# Reading the interface between a nanobody and a Pseudarthrobacter antitoxin

The target is a prevent-host-death family antitoxin of a type II toxin-antitoxin system from an unclassified Pseudarthrobacter; the sequence may be just one domain of it. The binding site combines a helical surface, bearing charged and hydrophobic side chains, with neighboring strands and loops. The binder is a 124-residue nanobody. All structures and outcomes here are computed, and none has been tested experimentally.

Target sequence: MAAFELIMTITAENKAAMDHQIAEAERIAIARAVVDGTKGIMVTRHKPNLCTVVLSDEVPYGLTRERLLM

Starting nanobody: QVQLVESGGGLVQAGGSLRLSCAASGRTSSLNSMGWFRQAPGKEREFVAAIRLSSGLTYYADSVKGRFTISRDNAKNTVYLQMNSLKPEDTAVYYCAANDYFNWRFGSEEGPYWGQGTQVTVSS

Predicted structure:
């Protein structure tokens, strides 16, 4: 069974605001990932103004992968 | 395949400055991060600095905070390491690294792409 934990859904007005909020969300996600010990972090950019940050077993522990959905 | 070419190393007196460059070529569109590691004789390779290619956010080892600055020129796929207030203990071979992801556990060796290394020697 695939396992993930949603950390944050981010909506933002521009790239700078989005990047800042992603960085904050990742900081939170890292703290959670260290406790979990088995998942990495997936940052998905769904739209210019919409991203999600999750812990995912599809990403190795210790790493963040960023992807853009098309 | 990604190739990394470093430049800018050399001999400098303590208190001096150097600027290292790392130019990436090849299939660079998938890169998520670039950074610098260093290895002094008889020691393990250690993290120095990294930059997220999407956001430009930077990360530093405690030993270099306030003295070193990593930056990026998006037009050239080039990252730089400005090293100020250099100390003899900064003497090492400096390696550029690039990765298809960002490694937030900075103690671990990162791949898959490494440059050849450039020697920095700081004399007292």
């Amino acid at each position: 069974m695939a396992a993930f934990e949603l950390i944050m859904t981010i909506t933002a007005e521009n790239k700078a605001a989005m990047d800042h909020q992603i960085a904050e969300a990742e900081r939170i996600a890292i703290a959670r990932a260290v406790v979990d010990g088995t998942k990495g972090i997936m940052v998905t950019r769904h739209k210019p103004n919409l991203c999600t940050v999750v812990l995912s077993d599809e990403v190795p522990y210790g790493l963040t992968r960023e992807r853009l959905l098309m | 395949q990604v190739q990394l070419v470093e430049s800018g190393g050399g001999l400098v007196q303590a208190g001096g400055s150097l600027r290292l460059s790392c130019a990436a070529s090849g299939r660079t569109s998938s890169l998520n991060s670039m950074g610098w590691f260093r290895q002094a004789p008889g020691k393990e390779r250690e993290f120095v600095a990294a930059i997220r290619l999407s956001s430009g956010l930077t990360y530093y080892a405690d030993s270099v905070k306030g003295r070193f600055t990593i930056s990026r020129d998006n037009a050239k796929n080039t990252v730089y390491l400005q090293m100020n207030s250099l100390k003899p203990e900064d003497t090492a071979v400096y390696y550029c690294a690039a990765n298809d992801y960002f490694n937030w556990r900075f103690g671990s060796e990162e791949g898959p792409y490494w440059g050849q290394g450039t020697q920095v020697t700081v004399s007292s």

Numbering runs sequentially along each chain, without an antibody numbering scheme. The nanobody faces the site with Asn32 in CDR1, Arg52, Ser54 and Ser55 in CDR2, and residues 101 to 105 in CDR3. Each variant is built on, and compared with, the best design so far, called the baseline.

## 1. Ser55Thr and Arg105Trp

Together, these mutations are predicted to stabilize the complex. In CDR2, Ser55 rests against the target's Asp19, whereas Thr55 finds no consistent partner in this model. In CDR3, Arg105 lies along the target's Tyr61 and Gly62, while Trp105 reaches Val34, a hydrophobic helix residue that plausibly suits an indole ring.

Elsewhere, the nanobody's Asn32, Trp104 and Glu109 gain packing against target Glu66, Gly40 and Leu63, respectively, and Trp104 loses its packing against Thr64. Neither mutation can be credited alone, and both enter the baseline.

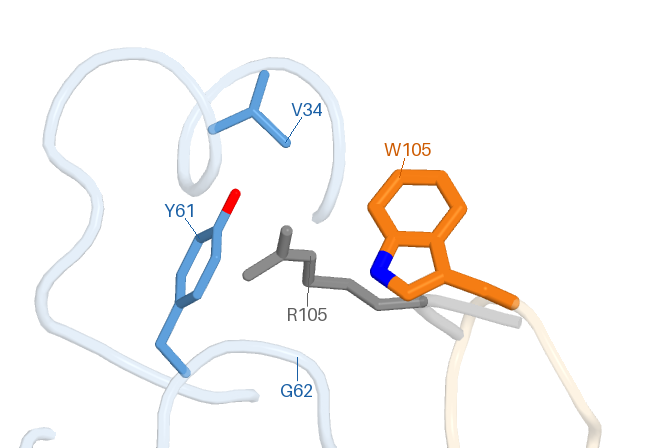
Arg105Trp beside target Val34, Tyr61 and Gly62, with the old side chain gray, the new one orange and target residues blue. These views use one predicted model apiece and draw its polar contacts as dashes; only those that persist from model to model count as bonds in the text.

## 2. Asn32Arg

This CDR1 mutation is predicted to destabilize the complex strongly. Asn32 lies against the target's Glu66 and hydrogen-bonds to its backbone; with arginine, the nanobody cannot be placed reliably. A positive charge near a glutamate looks attractive, but the long side chain probably cannot reproduce the short amide's backbone bond. Asn32 stays.

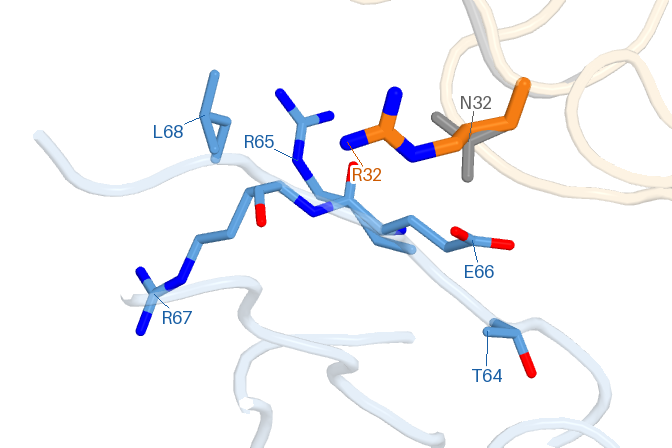
Asn32Arg laid onto the earlier design's pose, near target Arg65, Glu66 and Arg67.

## 3. Phe102Val

Valine at this CDR3 position is predicted to destabilize the complex substantially. Phe102 forms a main-chain hydrogen bond with the backbone of target Thr64, and the variant has no dependable binding geometry. Valine has the same backbone groups, so the contacts do not explain the loss. The baseline is unchanged.

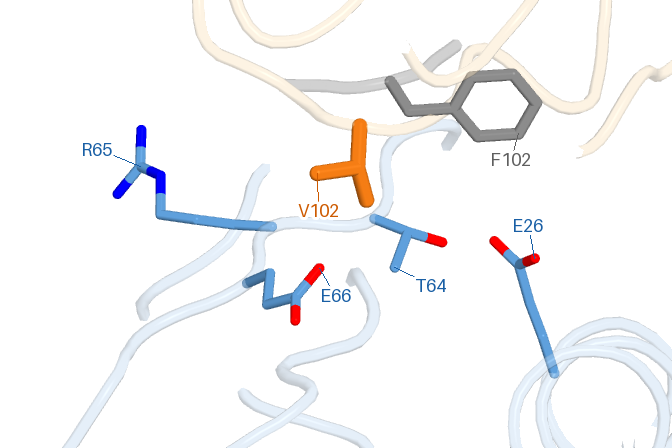
Phe102Val with target Glu26, Thr64, Arg65 and Glu66.

## 4. Trp104Phe

A large destabilization is predicted for this CDR3 mutation. Trp104 nestles among the target's Ile30, Ala33, Gly40, Ile41, Tyr61, Gly62 and Leu63. It also pairs backbone to backbone with Gly62 and hydrogen-bonds to Thr64 and the Leu63 main chain.

With phenylalanine, the placement becomes uncertain. The smaller ring lacks the indole NH and probably fills the pocket less well, so Trp104 remains.

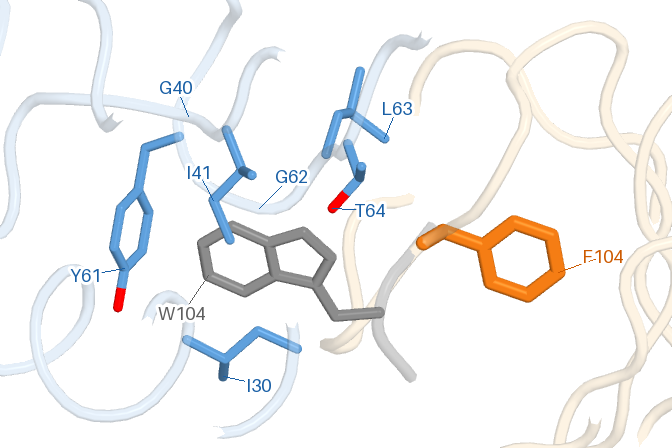
Trp104Phe among target Ile30, Ile41, Tyr61, Gly62, Leu63 and Thr64.

## 5. Arg52Pro

Proline here in CDR2 is predicted to destabilize the complex severely. Arg52 forms salt bridges with Glu26 on the target's helix and Glu66 on its strand, and the variant yields no trustworthy pose. Proline offers neither the charge nor the reach to span these acids, and it may also distort CDR2. It is not carried forward.

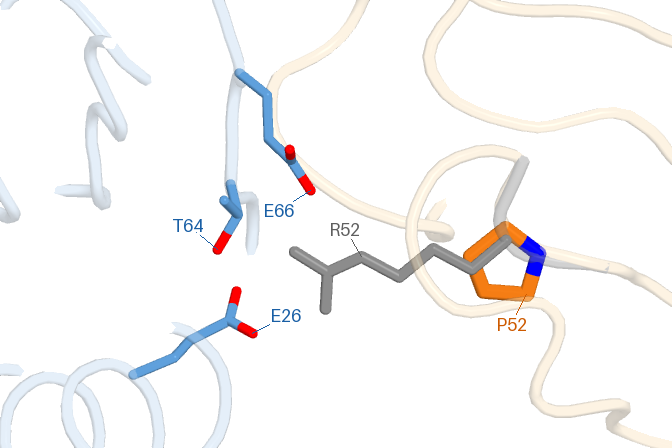
Arg52Pro laid onto the earlier design's pose, with target Glu26, Thr64 and Glu66.

## 6. Arg52Tyr

The prediction for tyrosine is also a strong destabilization, again without a well-defined pose. Tyrosine is bulky and can donate a hydrogen bond, but it cannot form salt bridges with target Glu26 and Glu66. Lost positive charge is the simplest explanation shared with proline, and Arg52 is kept.

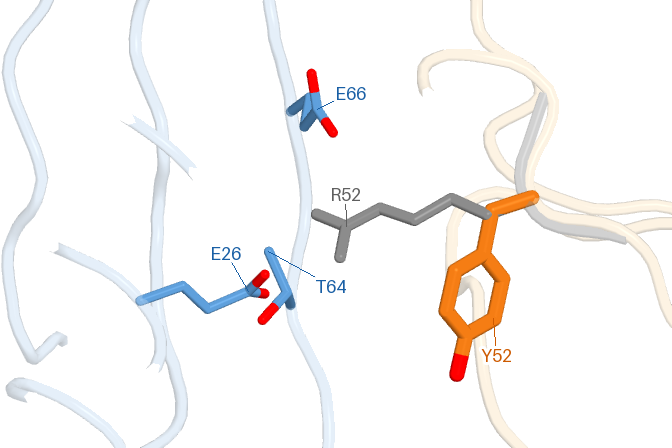
Arg52Tyr superposed on the earlier design's pose, beside target Glu26 and Glu66.

## 7. Phe102Leu

Leucine is predicted to destabilize the complex markedly. It preserves hydrophobic character and could in principle keep Phe102's backbone bond to target Thr64, yet the nanobody's position is left unresolved. An indirect effect on CDR3 shape is possible, though the contacts do not show one. The baseline retains Phe102.

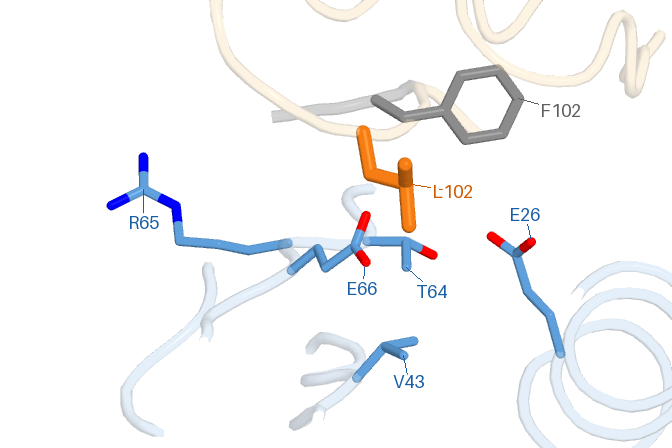
Phe102Leu near target Glu26, Val43, Thr64 and Glu66.

## 8. Trp104Asp

This variant is predicted to destabilize the complex greatly. Tryptophan's extensive packing and hydrogen bonding give way to a model with no reliable interface. Aspartate is small and costly to strip of water, which likely makes it a poor match for the pocket lined by target Ile30, Ala33 and Ile41. The mutation is dropped.

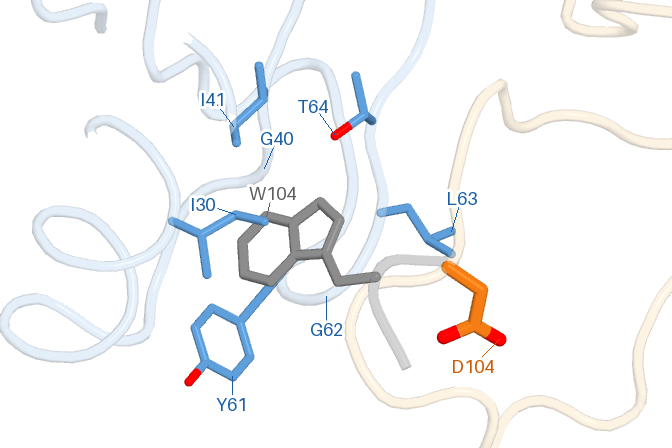
Trp104Asp with target Ile30, Gly40, Ile41 and Leu63.

## 9. Asn103Pro

Proline at this CDR3 position is predicted to stabilize the complex. Asn103 leans on the target's Leu63, while Pro103 only grazes Gly62 and Leu63. The nanobody's Tyr101 gains packing against target Thr64, and its Glu109 loses contact with Leu63.

Direct contact hardly accounts for the gain. Proline restricts backbone rotation, so it may hold residues 102 and 104 in a shape suited to pairing with the target's main chain. Pro103 joins the baseline.

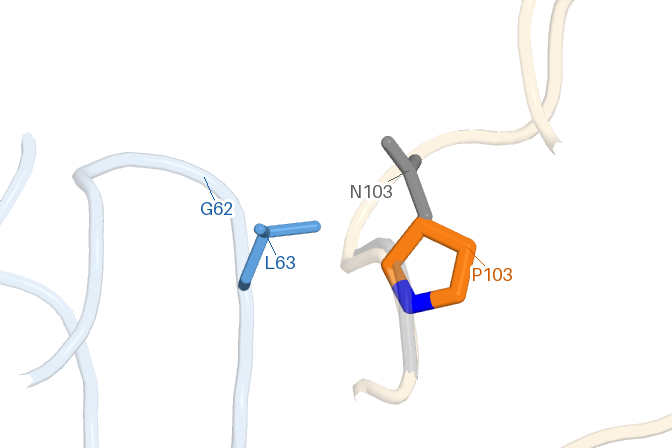
Asn103Pro next to target Gly62 and Leu63.

## 10. Trp104Tyr

Tyrosine is predicted to destabilize the complex heavily, and no dependable pose emerges. Like tryptophan, it combines an aromatic ring with a hydrogen-bond donor, but the ring is smaller and the donor points elsewhere. It probably cannot both fill the pocket by target Ile30 and Ile41 and reproduce the bonds to Leu63 and Thr64. Trp104 stays.

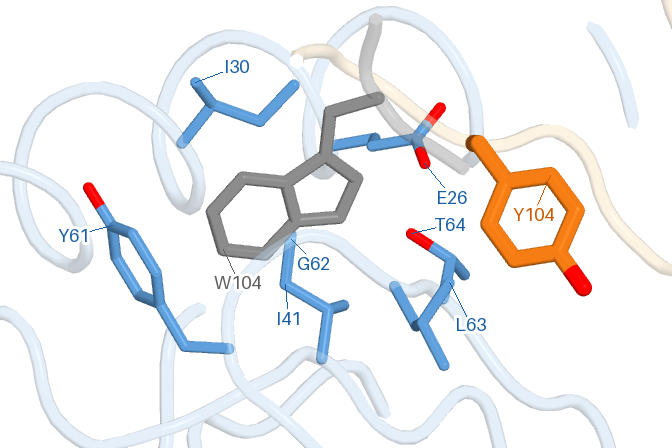
Trp104Tyr among target Ile30, Ile41, Tyr61, Leu63 and Thr64.

## 11. Trp104Leu

With leucine, the predicted destabilization is again large. The nanobody has no secure placement once the contacts of Trp104 are removed. Leucine is greasy enough for the target's pocket but has neither a broad flat face nor a side-chain donor. All the replacements point to a need for the indole's particular size and chemistry, and the baseline keeps it.

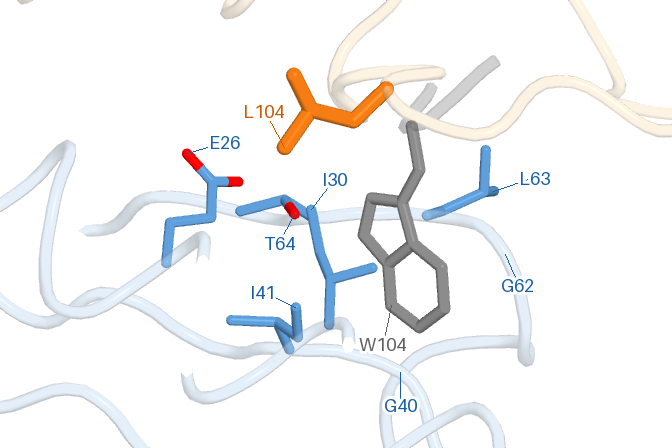
Trp104Leu near target Ile30, Ile41, Gly62, Leu63 and Thr64.

## 12. Phe102Tyr

Adding a hydroxyl to this ring is predicted to destabilize the complex sharply. Tyr102 keeps the same backbone bond to target Thr64 as Phe102, so that contact does not explain the result. A longer, more polar side chain may be awkward to accommodate here. The variant is set aside.

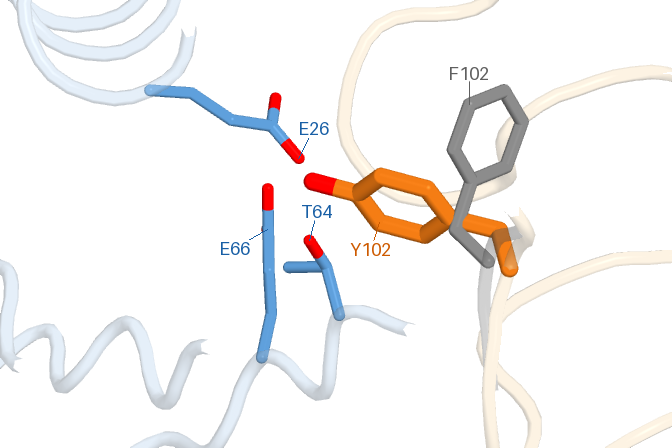
Phe102Tyr beside target Glu26, Thr64 and Glu66.

## 13. Ser54Gln

This CDR2 mutation is predicted to destabilize the complex considerably. Ser54 hydrogen-bonds to the target's Glu66 and, through its backbone, to Lys15. Gln54 still touches Glu66 but makes neither bond. The spacing seems to suit a short hydroxyl side chain, with glutamine's amide extending too far. Ser54 is retained.

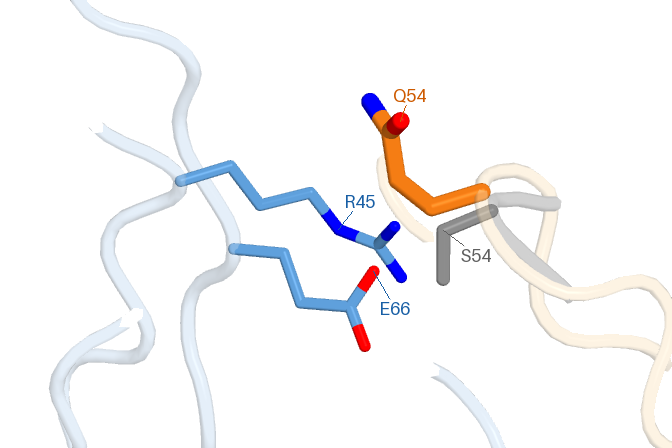
Ser54Gln with target Arg45 and Glu66.

## 14. Tyr101His

Histidine at this CDR3 position brings a large predicted destabilization. Tyr101 spreads across the target's Val59, Pro60, Leu63, Thr64 and Arg65, whereas His101 contacts only Leu63. The smaller, more polar ring apparently covers too little of this partly hydrophobic surface. Tyr101 remains in the baseline.

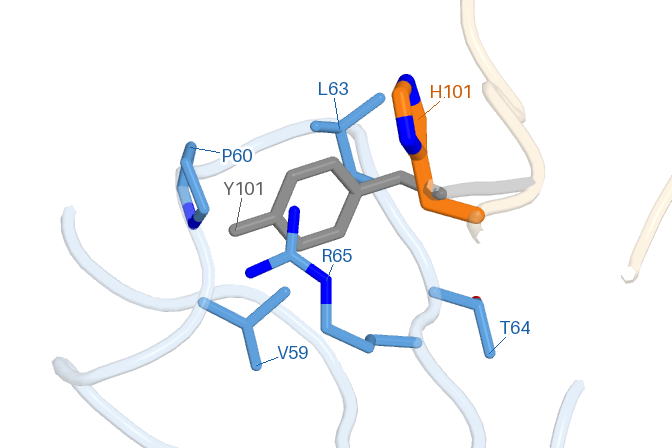
Tyr101His against target Val59, Pro60, Leu63, Thr64 and Arg65.

## 15. Pro103Val

Replacing the proline with valine is predicted to destabilize the complex strongly. Pro103 merely brushes target Gly62 and Leu63, yet with valine the whole pose becomes doubtful. So large an effect from so light a contact supports the idea that proline works through loop shape. Pro103 stays.

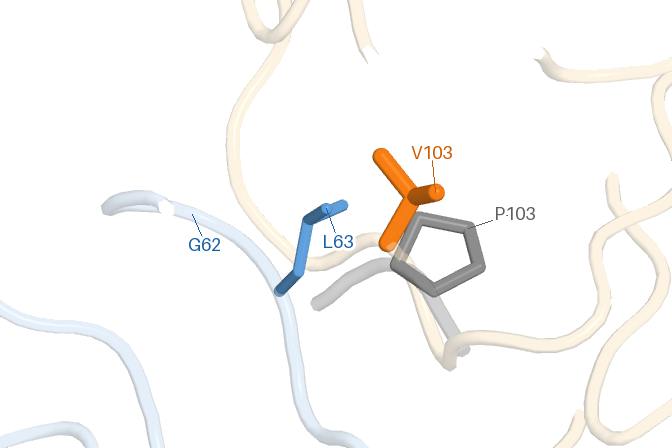
Pro103Val alongside target Gly62 and Leu63.

## 16. Trp105Ile

Isoleucine is predicted to destabilize the complex substantially. In the current baseline, Trp105 lies against the target's Val34 and Tyr61, while Ile105 makes no lasting contact. Hydrophobicity alone seems insufficient: the side chain probably needs tryptophan's reach and breadth to span helix and loop. Trp105 is kept.

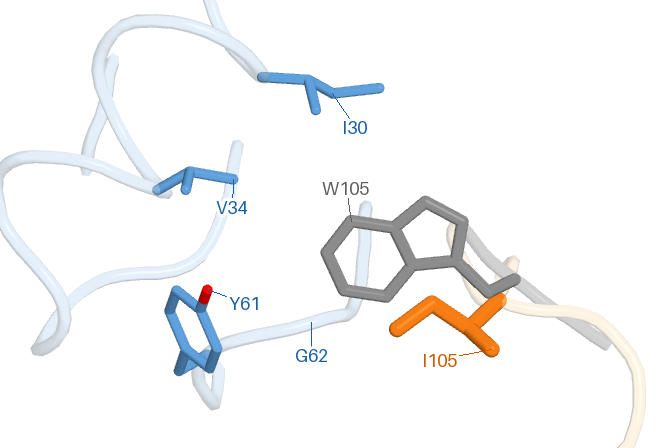
Trp105Ile near target Ile30, Val34, Tyr61 and Gly62.

## 17. Phe102Val

On the present baseline, this mutation is predicted to stabilize the complex. Val102 preserves the backbone bond to target Thr64, and the neighboring Pro103 now settles against target Leu63.

The same mutation was strongly unfavorable in variant 3, and the only sequence difference between the two is Asn103Pro. Valine's branched side chain favors an extended backbone, which may help only once proline constrains the loop, although the uncertain earlier pose prevents a close comparison. Val102 enters the baseline.

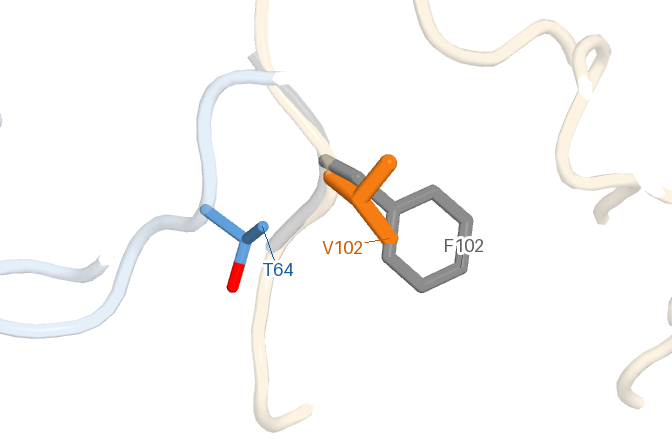
Phe102Val beside target Thr64.

## 18. Val102Asn

Asparagine is predicted to destabilize the complex. The backbone bond to target Thr64 survives, so the contacts offer no direct explanation. Asparagine is more polar than valine and less inclined toward strand geometry, and either property could matter. Val102 stays.

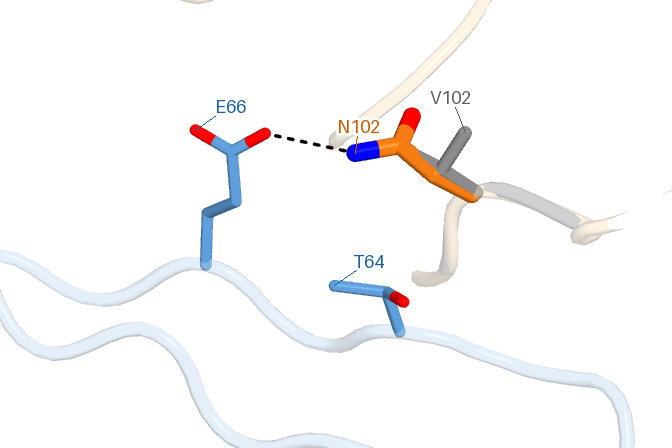
Val102Asn with target Thr64 and Glu66.

## The resulting design

The best design is variant 17, carrying Ser55Thr, Phe102Val, Asn103Pro and Arg105Trp. It is predicted to form a much more stable complex than the starting nanobody, with a confidently modelled interface. In this model, Thr55 touches target Asp19, and the backbones of the nanobody's Ser30 and Asp100 hydrogen-bond to target Arg65.

Final nanobody: QVQLVESGGGLVQAGGSLRLSCAASGRTSSLNSMGWFRQAPGKEREFVAAIRLSTGLTYYADSVKGRFTISRDNAKNTVYLQMNSLKPEDTAVYYCAANDYVPWWFGSEEGPYWGQGTQVTVSS

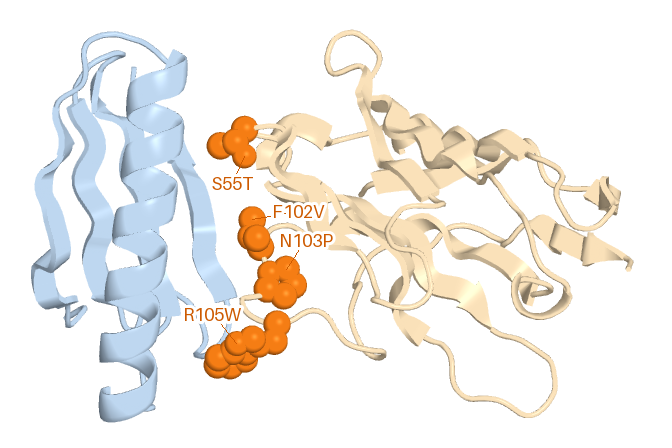
The whole final complex, with the target pale blue, the binder pale orange and side chains that differ from the start as orange spheres.

## What this target wants from a binder

The predictions favor a CDR3 that pairs with the target's main chain at Gly62 and Thr64 and places Trp104 in the pocket by target Ile30, Ala33 and Ile41. Large aromatics are preferred on either side: Tyr101 over target Val59, Pro60 and Leu63, and Trp105 against target Val34. Between them, Val102 and Pro103 appear to set the loop's shape, with valine favored only alongside the proline.

Around the target's Glu66, the models favor precise polar chemistry from the binder: positively charged Arg52 bridging to target Glu26, a short hydroxyl at 54, and a short amide at 32. The contribution of Thr55 was never isolated.

They disfavor shrinking the aromatics at 101, 104 or 105, removing the charge at 52, lengthening the side chains at 32 or 54, and giving up Pro103. At 102, tyrosine and asparagine fare poorly, as does leucine in the Asn103 background, so that position is best judged together with its neighbor.